Scientist: The target is a bacterial sulfotransferase family protein: MRLIVVGCEYSGVTTLIDGLYAWGNDREIHYHLDDHFTIPDAYHLGAEEQKGMLGMLPAIKERFQRFQLVYHIRLLHKFDHILMGGFHIEEMVYGPRYYYPGINIHIREYEPDMPKNVILTHLYARPEVIRSRMKAHPHPFPLVPSEEVSEILQRFEEEVAQSWIHRKFAIDTSDLTPSQLLDTFLEQSVPYLNTRDMLTRMHSM

The starting minibinder is: GSISFSELLLILSILFAFMKNIMFNDDAEDDVVEELLDVFDDFFSAFSPRLGRRFRRFRRRFRRWRRRRRR

Structure prediction before any mutation:
């Protein structure tokens, strides 16, 4: 299965990806994970290099992210089983707002270059649930201010709605445990599977 | 074998999604389709011999229908 999972920070994107990765490994479905192309690149870079990336001029950040997005379309084709967190939708929401103010990125035109079996899943939660999760689990590099949560939730909803990916659906994670989120995803993804991915799902049972 | 009722409902939901995909966009490879139908037969036969026989009858009708449509 080729999956892009998107949503506001603390909507459960990492929780679902980690759950799917473990679920797949127990079933001989080895997902490639690819969610490390963001600024700063904490996966490949140490603290000084991350500061350097954050200090880049907005236009340089946008050009770097555009090349990363194009490269990752190639990875979507390379692997039959791949999980991406955020990707092009997150970049359209966060990039112009937090990383390159005054520069809009319009990468929807790259969506036809993606594999036809790509599924887009939007995770969301009520704003008060997001804020509660923020307080309980602070990040070392927080991105979304608490007062901007409702606007960011709306921005993701808008960009997902405008996406040309037709294999798309959303999950409200407000009241779901990690295991309930995984089970809900596995159920609700069924109508969006192509025949080969249905075969994989049937073999996993 | 023993397949629970909840497992049966999930398998039926996958079968329904498969039928919808073939109805609206039949670009699946024949070997993949036949392998998926074999897996459905295994599951339905494990639930009951009667359900397995009904599925095999359906499978024959489905293959004729699909062959005619792809011409």
């Amino acid at each position: 299965m080729r999956l892009i999972v998107v949503g506001c920070e603390y909507s459960g994107v990492t929780t679902l990806i980690d759950g799917l990765y473990a679920w797949g490994n127990d079933r001989e479905i080895h997902y490639h994970l690819d969610d490390h192309f963001t600024i700063p690149d904490a996966y490949h870079l140490g603290a000084e290099e991350q500061k350097g990336m954050l200090g880049m001029l907005p236009a340089i950040k946008e050009r770097f992210q555009r090349f990363q997005l194009v490269y990752h379309i190639r990875l979507l084709h390379k692997f039959d089983h791949i999980l991406m967190g955020g990707f092009h939708i997150e970049e359209m929401v966060y990039g112009p707002r937090y990383y390159y103010p005054g520069i809009n990125i319009h990468i929807r035109e790259y969506e036809p270059d993606m594999p036809k079996n790509v599924i887009l899943t939007h995770l969301y939660a009520r704003p008060e649930v997001i804020r509660s999760r923020m307080k309980a689990h602070p990040h070392p590099f927080p991105l979304v201010p608490s007062e901007e949560v409702s606007e960011i939730l709306q921005r993701f909803e808008e960009e997902v709605a405008q996406s040309w990916i037709h294999r798309k659906f959303a999950i409200d994670t407000s009241d779901l445990t990690p295991s309930q989120l995984l089970d809900t995803f596995l159920e609700q993804s069924v109508p969006y599977l192509n025949t080969r991915d249905m075969l994989t799902r049937m073999h996993s049972m | 074998g023993s397949i629970s009722f909840s497992e049966l409902l999930l398998i039926l939901s996958i079968l329904f999604a498969f039928m919808k995909n073939i109805m609206f966009n039949d670009d699946a490879e024949d070997d993949v389709v036949e392998e998926l139908l074999d897996v459905f037969d295994d599951f339905f036969s494990a639930f009951s011999p009667r359900l397995g026989r009904r599925f095999r009858r359906f499978r024959r009708r489905f293959r004729r229908w699909r062959r005619r449509r792809r011409r």

The structures and effects discussed here come from a prediction model and may not hold for real binding.

In the first round, what does L10E/F16R/N21E do to the binder?

Colleague: It comes out ahead in the prediction and becomes the working design. On the binder's first helix, N21 hydrogen-bonds to the backbone of target L193. E21 instead forms a salt bridge with target R167 and lies against N194 and M198. E10 touches target M205 as the leucine does, and position 16 makes no lasting contact either way. The new charge pair is a plausible cause, though the three mutations are not separated.

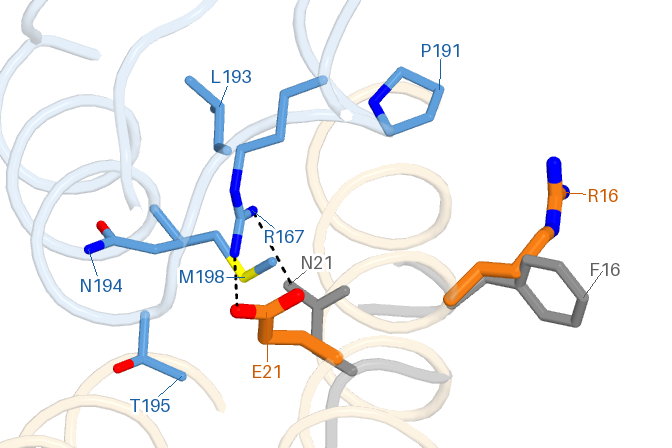
N21E and F16R near target R167, N194 and M198, with old side chains gray, new ones orange and target residues blue. Only one of the repeated predictions is pictured each time, with dashes for its possible hydrogen bonds; the text goes by what most predictions agree on, which may be fewer bonds.

Scientist: What about E21R/A28T/E35I?

Colleague: Predicted affinity falls sharply, and the binder has no reliable placement. Arginine at 21 would face the like charge of target R167. Isoleucine at 35, on the second helix, cannot make glutamate's hydrogen bond to target H203, and threonine adds bulk to the loop beside target T195. Any of these could contribute.

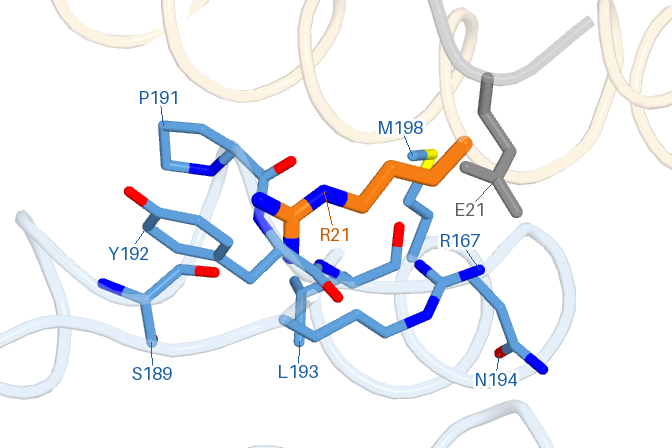
E21R, overlaid on the earlier pose, near target R167, N194 and M198.

Scientist: And A17L/F18A/V32N?

Colleague: It is predicted to be strongly deleterious, with no dependable complex to inspect. In the working design, A17 rests on target V190, F18 on T195 and M198, and V32 on T195 and R196. Removing the ring and making the valine polar probably weakens this packing, while leucine may crowd position 17.

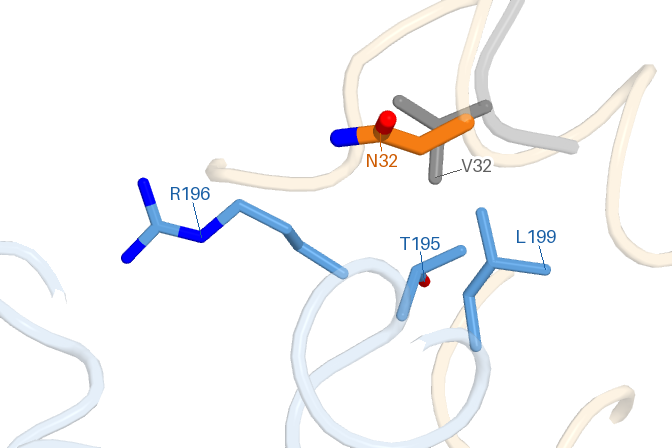
V32N beside target T195, R196 and L199.

Scientist: How does E21A/V32I/E35M fare?

Colleague: It comes out far behind in the prediction, and its position on the target is uncertain. Alanine cannot pair with target R167, methionine gives up the polar group facing H203, and isoleucine enlarges the side chain by T195. Like the second round, this suggests that one or both glutamates matter.

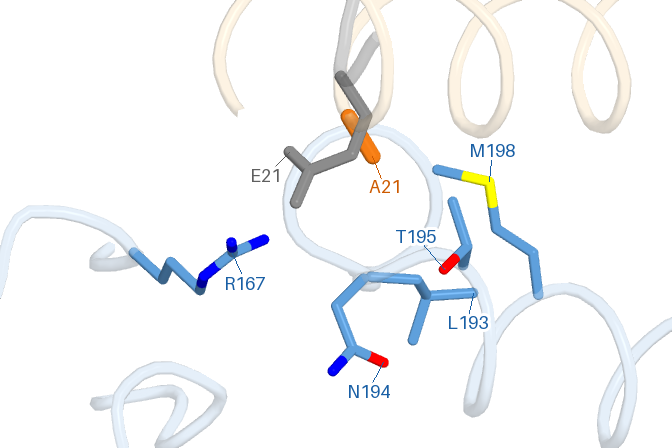
E21A, overlaid on the earlier pose, near target R167, N194 and M198.

Scientist: What happens with F43K?

Colleague: The binder is predicted to bind more tightly, so this becomes the working design. F43, on the second helix, has no consistent target contact by this stage, whereas lysine hydrogen-bonds to the backbone of target M205. That residue ends the target chain, and a flexible, positive side chain may suit the spot better than a ring. Binder L36 also shifts from target T195 to M202.

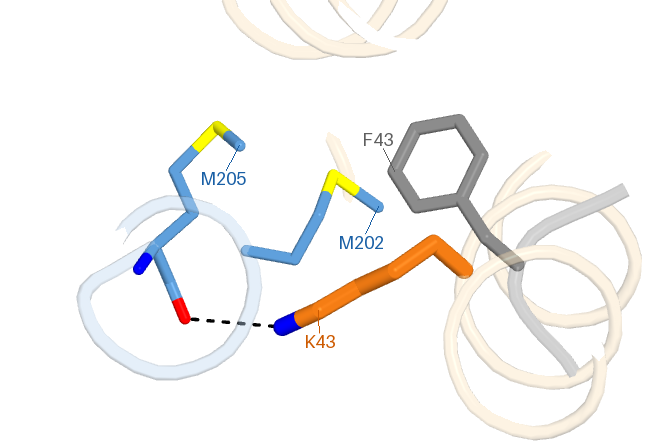
F43K with target M202 and M205.

Scientist: Next, M23A?

Colleague: It is predicted to be neutral. Neither side chain at this first-helix position engages the target steadily, so trimming it appears to cost nothing. The working design keeps M23.

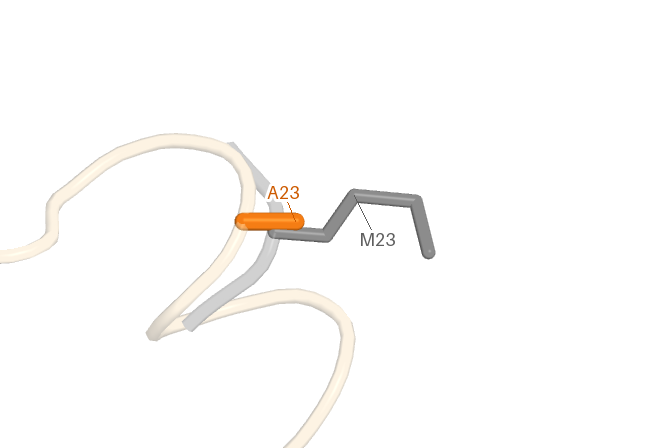
M23A, with no target residue close enough to draw.

Scientist: What about S6A/I11T/R66Y?

Colleague: Predicted affinity rises, and all three join the working design. On the first helix, I11 touches target M202 and M205, while the smaller threonine touches only M202. Position 6 and position 66, on the third helix, have no regular target contact before or after. Binder L36 returns from target M202 to T195, A28 eases away from T195, and K43 loses its hydrogen bond. These contacts do not explain the gain.

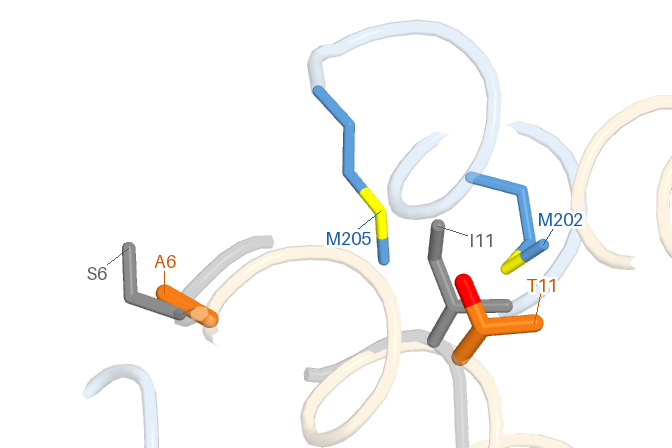
I11T and S6A, with target M202 and M205.

Scientist: And T11F?

Colleague: The predicted effect is negative. The ring reaches target M205 as well as M202, and binder E35 hydrogen-bonds to target H203, but binder I14 loses contact with target R201. Bulk at 11 may disturb the fit of the neighboring helical turn, even though methionines usually make good partners for an aromatic ring. T11 stays.

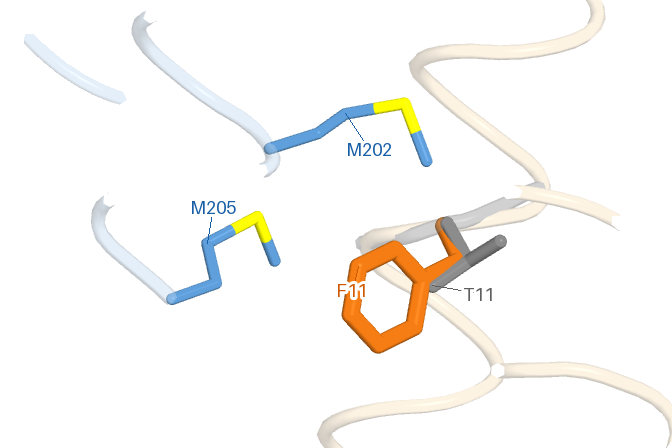
T11F beside target M202 and M205.

Scientist: What does A28Q do?

Colleague: The prediction is essentially unchanged. Alanine in this loop only grazes target T195, while glutamine hydrogen-bonds to it. Nearby, binder D27 gains a salt bridge with target K116, and binder E29 settles against target R196. Such polar contacts compete with water, which may be why they bring no net gain. The mutation is not kept.

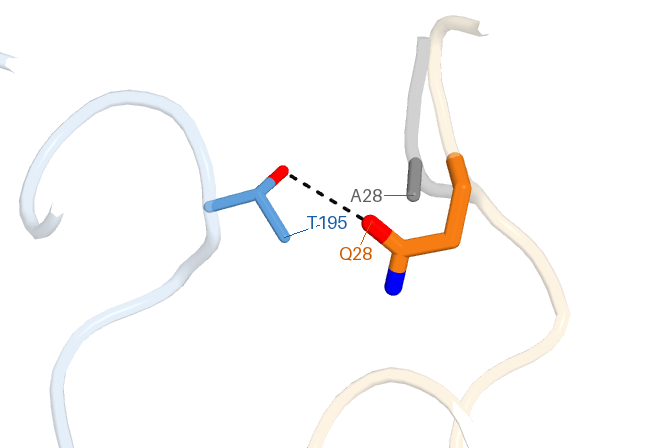
A28Q next to target T195.

Scientist: How about M23A/V39L/F47Y?

Colleague: This combination is predicted to be neutral and is set aside. On the second helix, L39 keeps valine's contact with target M202 and extends to H203, while positions 23 and 47 stay out of the interface. Binder V32 gains target L199 and E35 bonds to H203, but binder T11 loses target M202 and F18 loses T195. Gains on one helix may offset losses on the other.

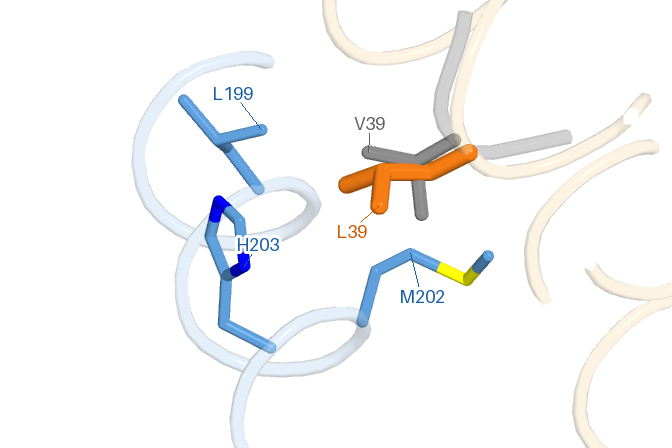
V39L with target L199, M202 and H203.

Scientist: And E7L/I14Y/E35K?

Colleague: The binder is predicted to bind more weakly. I14 nestles among target V190, M198, R201, M202 and M205, and tyrosine keeps all but M198. Binder F18 also loses M198, and T11 loses M202, so the larger ring may be displacing its neighbors. L7 packs against target M205, which glutamate only brushes, K35 retains target L199, and binder V32 gains it. The three mutations cannot be judged separately.

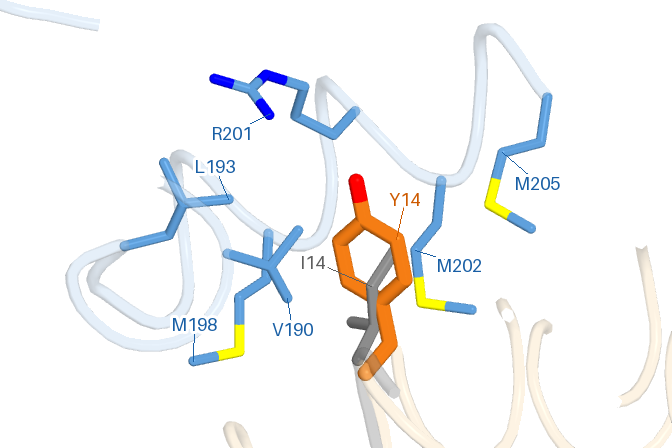
I14Y among target V190, M198, R201, M202 and M205.

Scientist: What comes of A17E/V32D/K43R?

Colleague: Predicted affinity drops steeply. D32 forms a salt bridge with target R196 but gives up valine's contact with T195. E17 lies against target V190 and P191, and R43, unlike the loosely placed lysine, packs against target M202 and M205 and bonds to the M202 backbone. Meanwhile, binder I14 loses target V190 and R201, and L36 moves from T195 to M202. Putting charges into nonpolar packing sites probably costs more than the new bonds repay.

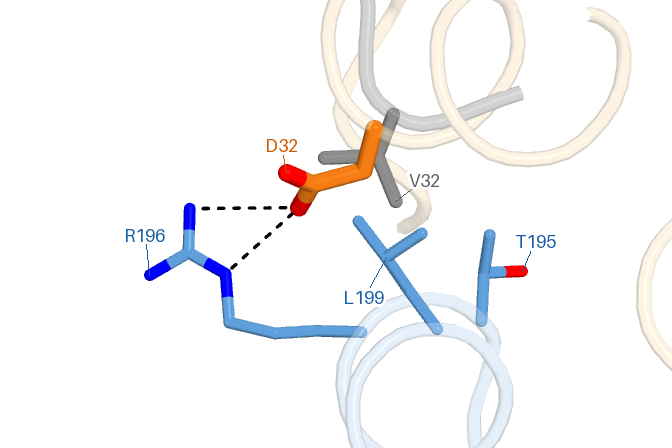
V32D beside target T195, R196 and L199.

Scientist: What about A17L/N25L/K43D?

Colleague: The predicted effect is strongly negative, and no trustworthy binding arrangement emerges. Loop residue N25 only skims target R167, and K43 only skims M202 and M205, though aspartate reverses the charge there. Every variant that enlarges A17 fares badly, hinting at limited room against target V190, but each also carries other mutations.

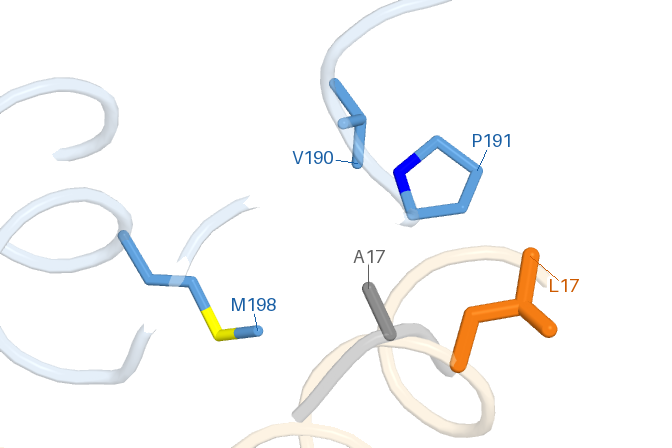
A17L, overlaid on the earlier pose, near target V190, P191 and M198.

Scientist: And S13M/A28L/V39S?

Colleague: It comes out level in the prediction and is not carried forward. On the first helix, M13 reaches target E187 and V190, where serine hardly touches V190. L28 remains marginal at target T195, S39 still meets M202, and binder F18 loses T195. Positions 28 and 39 seem tolerant of different sizes and polarities.

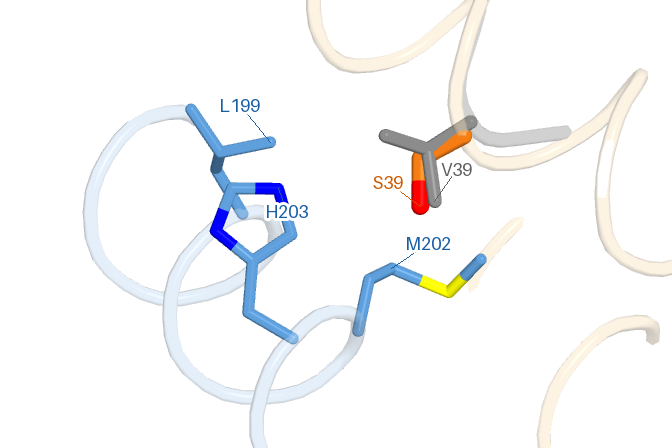
V39S with target L199, M202 and H203.

Scientist: How does F18R/N25E/V39S do?

Colleague: It is predicted to bind much more weakly, without a well-defined placement. V39S is tolerated in the previous round's combination, and N25 is peripheral, so suspicion falls on F18R. It puts a charge where the ring covers target T195 and M198. The earlier variant containing F18A also points to a need for that ring, although neither tests it alone.

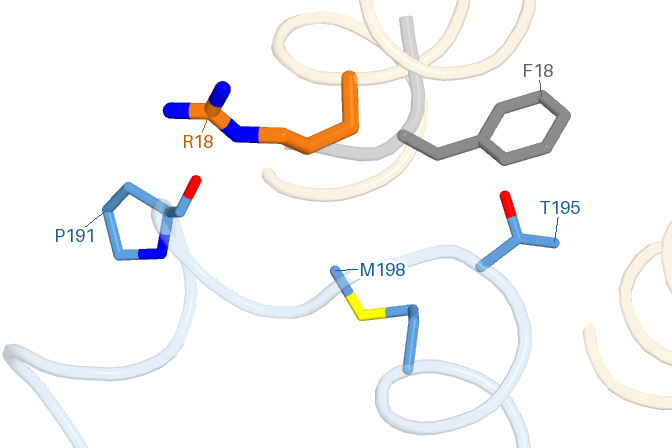
F18R, overlaid on the earlier pose, near target P191, T195 and M198.

Scientist: What about I22V?

Colleague: The predicted effect is negligible, so I22 stays. Both side chains, on the first helix, make only glancing contact with target T195. Binder F18 loses its contact with that threonine, at no evident cost.

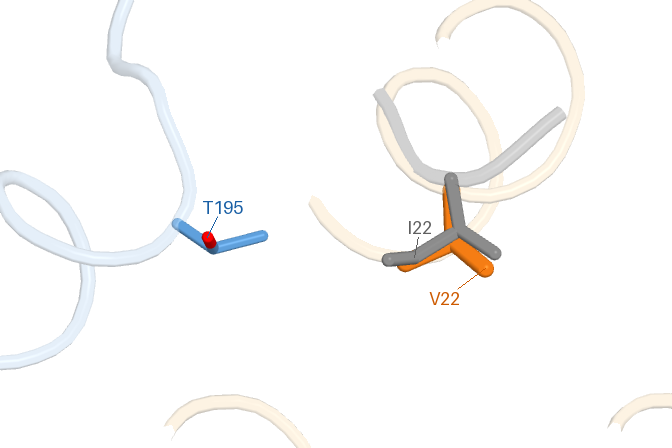
I22V near target T195.

Scientist: Which design is best overall, and what does this target want?

Colleague: The working design from round seven, carrying S6A/L10E/I11T/F16R/N21E/F43K/R66Y, comes out far ahead of the start in the prediction, with a confidently modelled interface. Its sequence is: GSISFAELLETLSILRAFMKEIMFNDDAEDDVVEELLDVFDDKFSAFSPRLGRRFRRFRRRFRRWYRRRRR

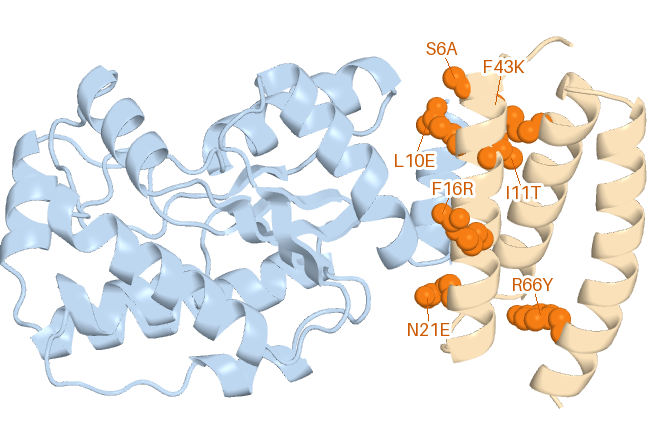
The final complex, with the target pale blue, the binder pale orange and side chains that differ from the start as orange spheres.

The predictions favor two helices laying nonpolar side chains against target V190, T195, M198, L199 and M202. On the binder, that means a branched aliphatic residue at 14, a small one at 17, an aromatic ring at 18, and hydrophobic V32, L36 and F40. Around this core, acidic E21 and E29 pair with target R167 and R196, and E35 lies along L199. Position 11 does better with threonine than phenylalanine, and 43 with lysine than phenylalanine, while 22, 23, 28 and 39 appear permissive.

The predictions argue against bulky rings at 11 or 14, enlarging 17, charges at 17, 18 or 32, and losing the glutamates at 21 and 35. Most of those cautions come from combined mutations, and the roles of E29, L36 and F40 rest on modelled contacts alone. Extra contacts at the rim bring little predicted benefit, particularly when the central packing loosens.